Sequence changes in a minibinder against a Porticoccaceae universal stress protein

The starting design was a 73-residue minibinder that sat with its third strand paired along a strand of its target, a universal stress protein from Porticoccaceae. Side chains from the binder's sheet and second helix reached the target helices on either side of that pairing. All structures and binding outcomes here were computed rather than measured, and reflect how a predictive model judged each variant's interface.

Target sequence: MPFLGQPRSCTMKTILAAIDLDSNAESVLDAAIDLAMQYRAVLILATVETELPGMEGATDEELKKEIQLSYDEALTRLKNMADDLSARGINCRAVMLEGKPVDQLIQAADRLQADLIVIGNHGHSPFYDTLIGGTAPGVIHRARQKVLLVPVTN

Starting binder sequence: QIDIEILDAEVLKGNKLRIIYYDKKTKKRWTMTLLNPKFSKKSEKELKEFLKKKRGKGYTDEDFDKILDIFFR

The predicted pose of the binder on its target:
């Protein structure tokens, strides 16, 4: 229960939650939802779809089609999550990013004016953790925003 | 700080905005797809008019900020 004082000037208006669509680890999402409701903040669900190195050199039409289908599936999942949260009264937005997770999450947080980045201590996708040396350490070292690290257990 | 150049922005069906940009640091083109379940028809009309006005002229950082402001209004 909040104390009787006037609300302080609250600077937590926008929360960016980095979610891994390939996992069922909902602890990151749950924490972000709780905070968004508590602060009446905008919740931005962010996911990063990494590509095989040399995406610009993907001249094989079959490979291009498979990558596009993967992006379309991820976008559909993200849209469904944002719609469900919005229907529950959460001011929810989403962004699907392409590229290197740390670079893209930092760019998105800056450009979308996030006050807080919520991330897991590891992703369930080995692709994110193995190829790029871990998203959470990179974001913690480079973000200018507050970072909330949520334990993710298997 | 963000060293990107906006190449194109397009309103898509389903309350989506696609932004194609060039990342000068990596020298690659990337796509950002934004979703706003609350994206209104009024804001959609305003955004499409703004994008039509900017077609072929390039996008400044101020233009990008305005695009986001309208899309998330």
């Amino acid at each position: 229960m909040p104390f009787l004082g006037q609300p302080r000037s609250c600077t937590m208006k926008t929360i960016l939650a980095a979610i891994d669509l390939d996992s069922n680890a909902e602890s990151v999402l749950d924490a972000a939802i709780d905070l968004a409701m508590q602060y009446r903040a905008v919740l931005i669900l962010a996911t990063v779809e990494t590509e095989l190195p040399g995406m610009e050199g993907a001249t094989d039409e079959e490979l291009k089609k498979e990558i596009q289908l993967s992006y379309d599936e991820a976008l559909t999942r993200l849209k469904n999550m944002a719609d469900d949260l919005s229907a529950r009264g959460i001011n929810c937005r989403a962004v699907m990013l392409e590229g290197k997770p740390v670079d893209q999450l930092i760019q998105a947080a800056d450009r979308l004016q996030a006050d807080l980045i919520v991330i897991g201590n590891h992703g369930h996708s080995p692709f994110y953790d193995t190829l790029i040396g871990g998203t959470a350490p990179g974001v913690i070292h480079r973000a200018r925003q507050k970072v909330l690290l949520v334990p993710v257990t298997n | 700080q963000i060293d990107i150049e906006i190449l194109d922005a397009e309103v898509l069906k389903g309350n989506k905005l696609r932004i194609i940009y060039y990342d000068k640091k990596t020298k690659k083109r990337w796509t950002m797809t934004l979703l706003n379940p609350k994206f209104s028809k009024k804001s959609e009309k305003e955004l499409k008019e703004f994008l039509k006005k900017k077609r072929g002229k390039g996008y400044t950082d101020e233009d990008f900020d305005k695009i986001l402001d309208i899309f998330f209004r």

Binder Thr33 and Leu35 made the backbone hydrogen bonds of the pairing, to target Met96 and Ala94. Around them, binder Met32 and Leu34 covered a hydrophobic patch formed by target Val95, Leu97 and Leu112. The rim was more polar, with binder Tyr21 and Asp23 hydrogen bonded to target Gln104 and Gln107, and binder Asp61 and Asp65 in salt bridges with target Arg111. Each variant was made from the best design at that point, called the parent sequence, and compared with it.

The first variant was G14W/T31Y. Binder Gly14, in a loop, only grazed target Lys79, while Thr31 on the third strand lightly brushed target Met96, Leu97 and Glu98. The G14W/T31Y change was predicted to hurt binding badly. The binder could no longer be placed reliably on the target, so there were no new contacts to interpret. Either aromatic ring may have crowded its site, or the loop may have needed glycine's flexibility.

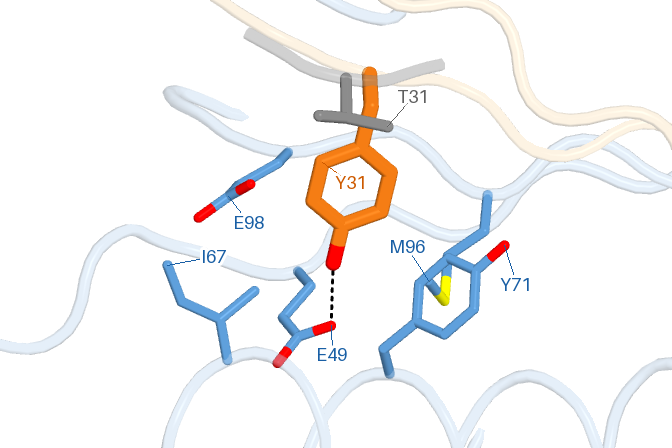
The T31Y site with target Tyr71, Met96 and Glu98, showing the old side chain in gray, the new one in orange and target residues in blue. Dashes in these pictures mark polar contacts in a single prediction; the text goes by what most predictions agree on, which may be fewer bonds.

L68P/F72M altered the second helix, where Leu68 rested against target Leu112 and Phe72 lay on target Arg93, also making a backbone hydrogen bond to it. The pair was computed to be strongly unfavorable for binding, and gave no trustworthy complex. Proline tends to break helices and is the natural suspect, though the loss of the aromatic ring could also have contributed.

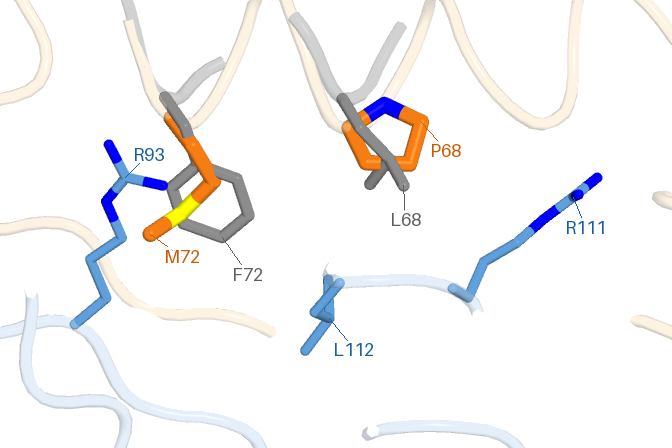
L68P/F72M laid onto the parent's pose, beside target Arg93, Arg111 and Leu112.

M32L replaced the third-strand methionine that lay across target Val95 and Leu97. This conservative change in the binder greatly weakened predicted binding to the target, leaving the docking uncertain. Since both residues are hydrophobic, the likely issue was shape: a slender, flexible methionine can settle where a shorter, branched leucine cannot.

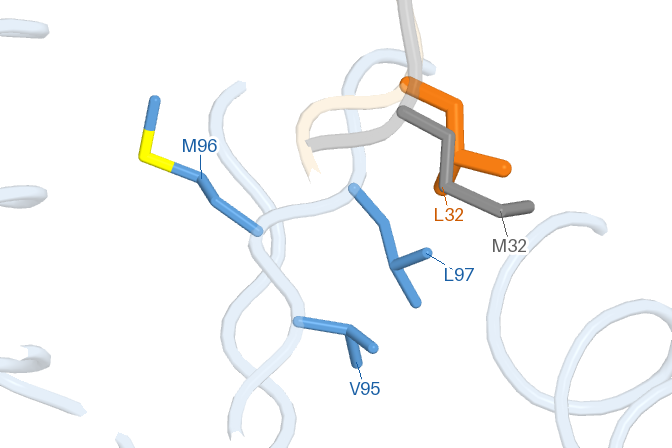
M32L against target Val95, Met96 and Leu97.

In I2M/T33N, the residues replaced were Ile2, which touched target Gln107 and Asp110 from the binder's N-terminal loop, and Thr33, whose side chain met target Leu75 while its backbone paired with Met96. Relative to the parent sequence, the variant was modelled as a much poorer binder, with no dependable placement. Asparagine favors strands less than threonine does and might have loosened the pairing, but this variant did not separate the two changes.

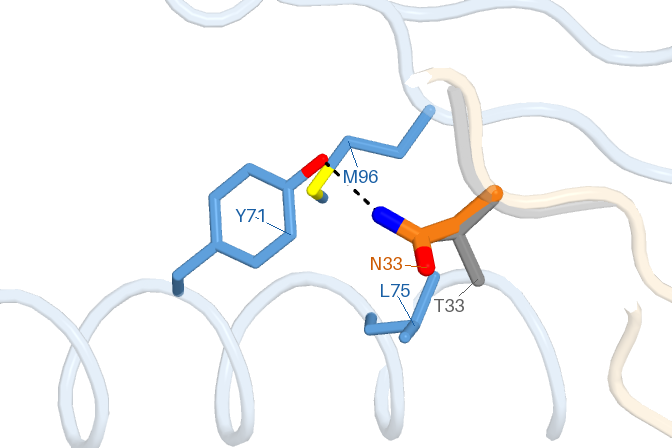
The T33N site with target Tyr71, Leu75 and Met96.

D23R reversed the charge of a second-strand aspartate that hydrogen bonded to target Gln107. It was a large predicted loss for binding, and no clear binding mode emerged. Arginine is much longer than aspartate and its side chain donates hydrogen bonds where aspartate accepts them, so it probably fitted this polar edge poorly.

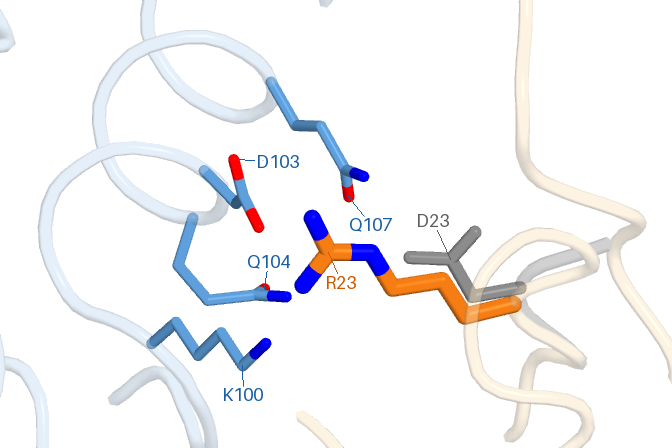
D23R superimposed on the parent's pose, near target Lys100, Asp103, Gln104 and Gln107.

L35I swapped isomers at the end of the third strand, where Leu35 nestled among target Leu75, Leu78, Lys79 and Ala94. With L35I on the binder, predicted binding went sharply up, and this variant became the parent sequence. Ile35 kept the same neighbors and the backbone hydrogen bond to Ala94, while binder Ile2 lost contact with target Gln107 and binder Leu68 with target Leu112. Those contacts do not explain the gain. One possibility is that isoleucine, branched at its beta carbon and well suited to strands, steadied the pairing.

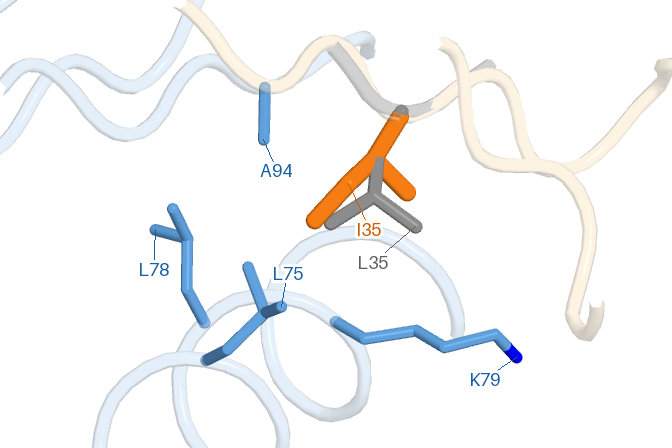
L35I among target Leu75, Leu78, Lys79 and Ala94.

I35E then put a carboxylate in place of that isoleucine, beside target Leu75, Leu78, Lys79 and Ala94. The change hurt computed binding severely, and the binder found no well-defined position. Burying a charge against two leucines probably cost more than any pairing with Lys79 could repay.

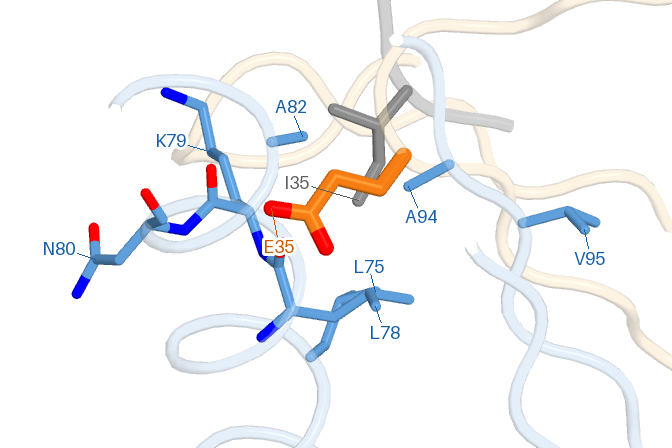
I35E laid onto the parent's pose, with target Leu75, Leu78, Lys79 and Ala94.

W30R replaced the third-strand tryptophan whose ring lay over target Glu98 and Gly99. It was predicted to be highly unfavorable for binding. No reliable complex formed in the model, despite the acidic target residue nearby. A long, flexible cation was presumably a poor substitute for a flat ring on this surface.

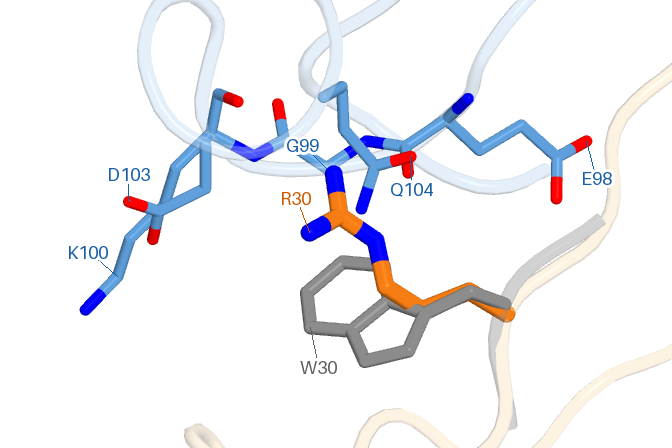
W30R overlaid on the parent's pose, near target Glu98, Gly99, Lys100 and Asp103.

F64Y added a hydroxyl to the second-helix phenylalanine that leaned on target Arg111. This small addition to the binder weakened modelled binding drastically and left its placement unresolved. The hydroxyl may have lacked room or a hydrogen-bonding partner, either at the interface or within the binder's own fold.

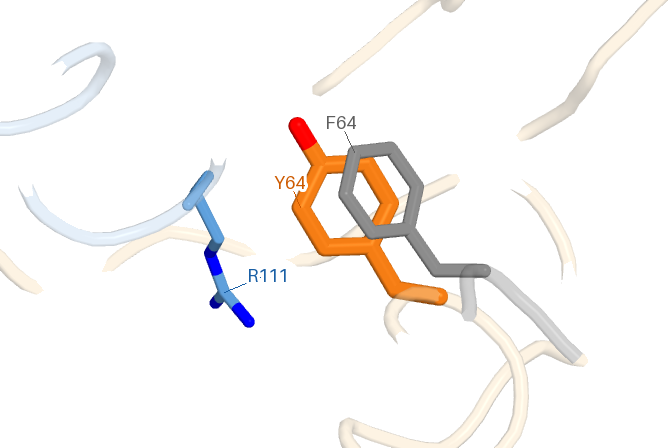
F64Y beside target Arg111.

I2K/F72W changed both ends of the chain. Ile2 by now had no persistent target contact, and Phe72 still lay against target Arg93. Relative to the parent sequence, I2K/F72W made a better predicted binder, and both changes were carried forward with L35I. Lys2 made no lasting contact either, whereas Trp72 lay on Arg93 and made a backbone hydrogen bond to it, as Phe72 had in the starting design. Elsewhere, binder Trp30 left target Glu98 and Gly99 and picked up Asp103, binder Lys28 formed a salt bridge with that same aspartate, and binder Tyr21 settled against target Gln107. The larger ring may have helped reseat the binder, but the credit belongs to the pair.

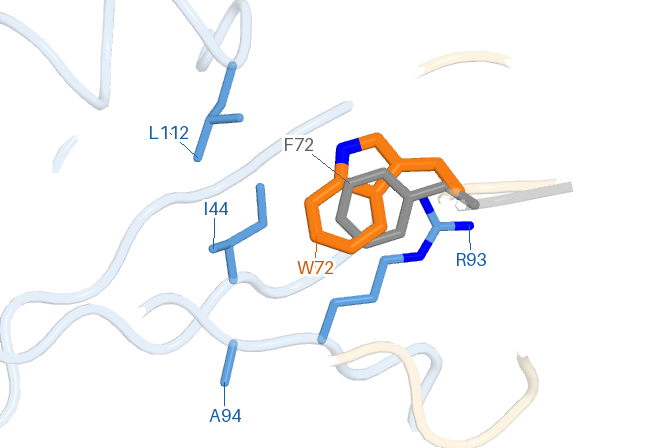
The F72W site with target Ile44, Arg93, Ala94 and Leu112.

W30R was next made in this new parent sequence, where Trp30 contacted target Asp103, Gln104 and Gln107. It was again a heavy loss for predicted binding, without a credible docked structure. The same result in both backgrounds suggested that arginine suited this position poorly, whichever way the tryptophan had been sitting.

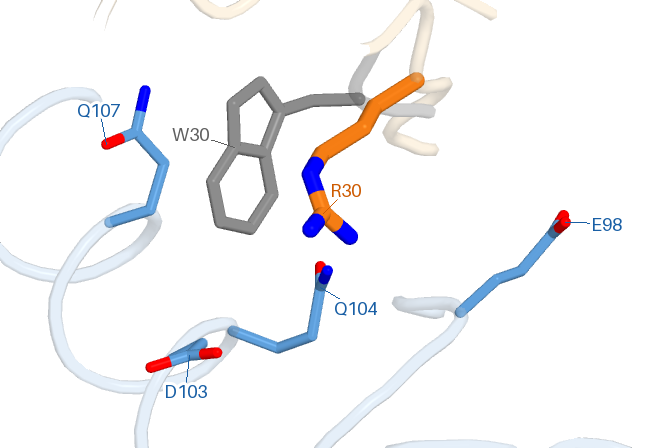
W30R laid onto the parent's pose, with target Glu98, Asp103, Gln104 and Gln107.

I35E/N36H changed Ile35, now against target Leu78, Lys79 and Ala94, together with the following loop residue, Asn36, which touched target Arg93. Computed binding fell far below that of the parent sequence, and the arrangement of the two chains became uncertain. Glutamate alone had been damaging at this hydrophobic site and could account for the result, so little can be inferred about the histidine.

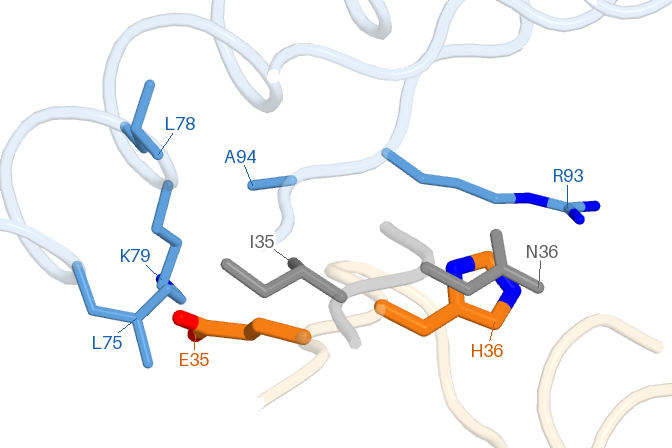
I35E/N36H with target Leu75, Leu78, Lys79, Arg93 and Ala94.

T33N was then made on its own. In this parent, Thr33 hydrogen bonded to target Tyr71, touched Leu75 and paired with the backbone of Met96. The change was predicted to hurt binding, though the complex held together. Asn33 kept the Leu75 contact and the backbone pairing but lost the bond to Tyr71. Binder Lys28 and Trp30 also parted from target Asp103, and binder Leu34 from target Val95. Threonine seemed to offer both a well-placed hydroxyl and a shape that supports the strand.

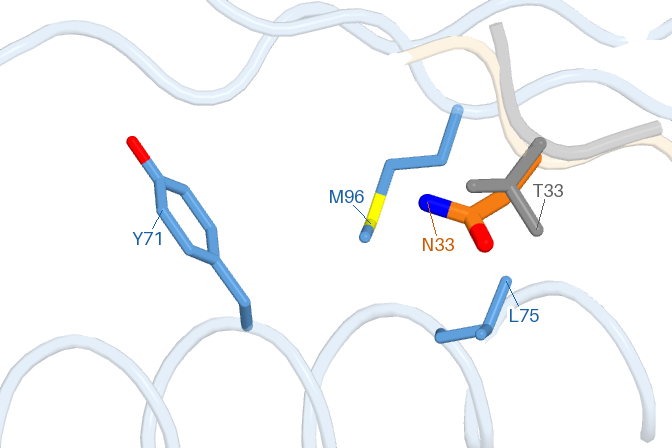
T33N beside target Tyr71, Leu75 and Met96.

L34V shortened the third-strand leucine that spanned target Val95 and Leu112. In the model it was very unfavorable for binding. Val34 still touched Val95 but no longer reached Leu112. Binder Trp30 slid from target Asp103 and Gln107 back to Glu98 and Gly99, the salt bridge from binder Lys28 to Asp103 disappeared, and binder Tyr21 gained a hydrogen bond to target Gln104. Valine is a good strand residue, so what mattered here was probably reach across the hydrophobic patch.

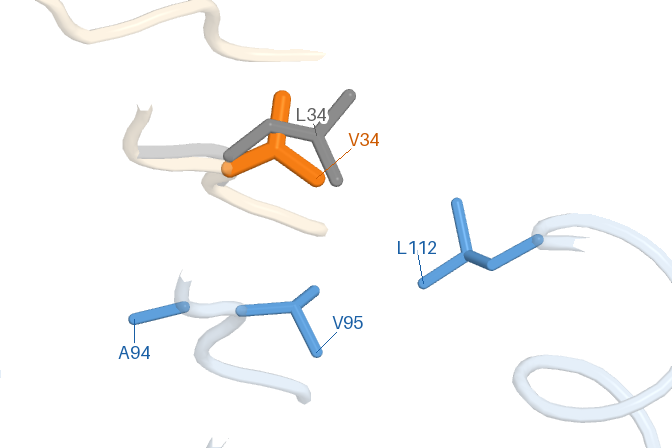
L34V facing target Ala94, Val95 and Leu112.

Q1D/I4Y changed the N-terminal glutamine and a first-strand isoleucine, each in only glancing contact with target Arg111. These peripheral changes in the binder weakened its expected binding. Asp1 found no stable partner, and Tyr4 came to rest on target Gln107. Binder Trp30 gave up target Gln107 and Asp103 and gained Glu98, while binder Lys28 lost its salt bridge to Asp103. The tyrosine may have displaced the tryptophan, although an effect of the aspartate could not be excluded.

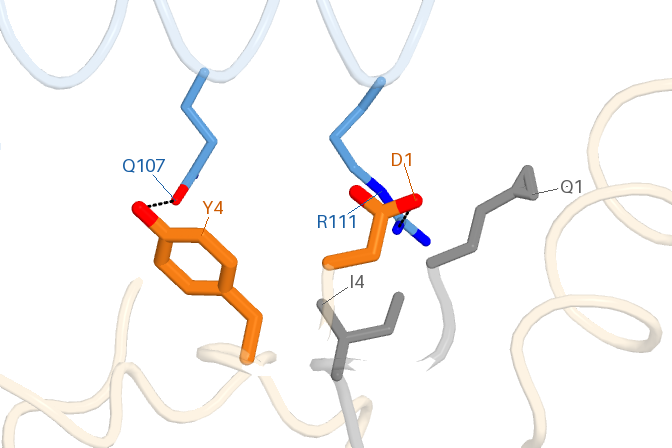
Q1D/I4Y near target Gln107 and Arg111.

W30Y/M32Y put two tyrosines on the third strand. Trp30 had lain along target Asp103, Gln104 and Gln107, and Met32 had reached among target Val95, Leu97, Ala108 and Arg111. Compared with the parent sequence, this made a far poorer predicted binder, with no convincing orientation on the target. Given that even leucine had fared badly in place of Met32, a rigid ring there was a plausible cause, but neither tyrosine was tested alone.

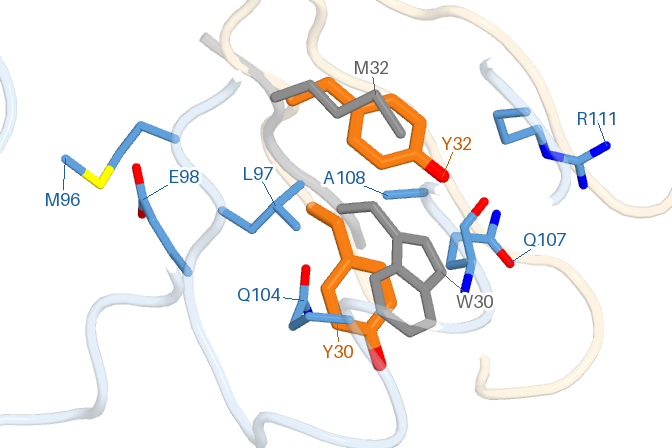
W30Y/M32Y superimposed on the parent's pose, with target Leu97, Gln104, Gln107, Ala108 and Arg111.

W30N/N36D removed the same tryptophan from target Asp103, Gln104 and Gln107, and put a negative charge where Asn36 touched target Arg93. The combination was roughly binding-neutral in the prediction, and the parent sequence was kept. Asn30 hydrogen bonded to the backbone of target Glu98, and Asp36 added a salt bridge to its contact with Arg93. Binder Asp3 paired with target Arg111 and binder Trp72 reached target Ile44 and Leu112, while binder Tyr21 and Lys28 lost their holds on target Gln107 and Asp103. The tryptophan was therefore replaceable in this setting, perhaps because the new interactions offset its loss.

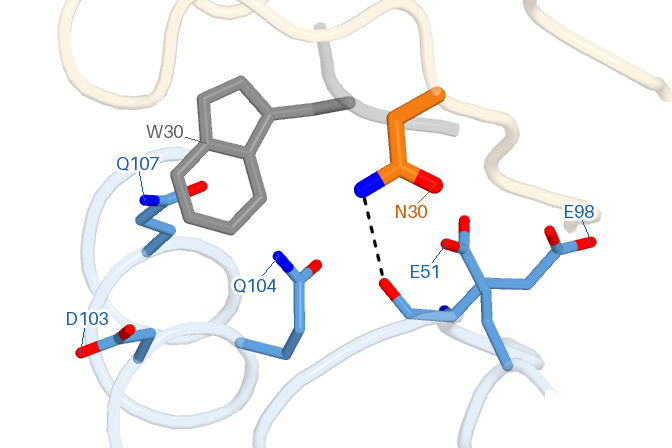
The W30N site with target Glu98, Asp103, Gln104 and Gln107.

T33L/P37R replaced Thr33, with its contacts to target Tyr71, Leu75 and Met96, and the loop proline that sat against Ala82, Asp83 and Ser86 on a target helix. With T33L/P37R on the binder, predicted binding was steeply down from the parent sequence, and the complex was too uncertain to read. Leucine lacks threonine's hydroxyl, and arginine lacks proline's compactness and rigidity, so either change or both could have been responsible.

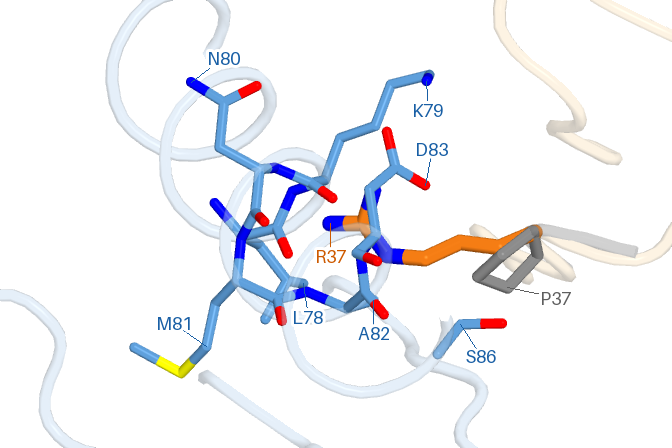
The P37R site laid onto the parent's pose, with target Lys79, Ala82, Asp83 and Ser86.

The best design overall carried I2K/L35I/F72W. It was predicted to bind far better than the starting design, and its interface was modelled with confidence.

Final binder sequence: QKDIEILDAEVLKGNKLRIIYYDKKTKKRWTMTLINPKFSKKSEKELKEFLKKKRGKGYTDEDFDKILDIFWR

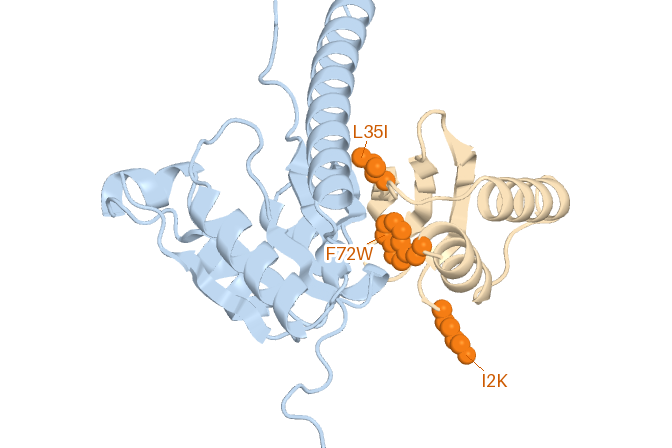
The whole final complex, with the target in pale blue, the binder in pale orange and the side chains changed by I2K/L35I/F72W as orange spheres.

For this target, the predictions favored a binder strand paired with target Ala94 and Met96 and carrying closely fitted side chains. On the binder, that meant a flexible methionine at position 32 over target Val95 and Leu97, a threonine at 33 to hydrogen bond with target Tyr71, a leucine at 34 long enough to reach target Leu112, and an isoleucine at 35 against target Leu78 and Lys79. Around that strand, the favored design set binder Phe64 against target Arg111 and binder Trp72, introduced together with Lys2, against target Arg93. Binder Trp30 and Lys28 engaged target Asp103, although asparagine at 30 did about as well when accompanied by aspartate at 36.

The predictions disfavored arginine at binder positions 23 and 30, glutamate at 35 and asparagine at 33. Proline in the second helix and extra aromatic bulk on the pairing strand also looked risky, though they appeared only in combined changes. Chemical similarity was no guarantee of safety, since M32L, L34V and F64Y each carried a large predicted cost.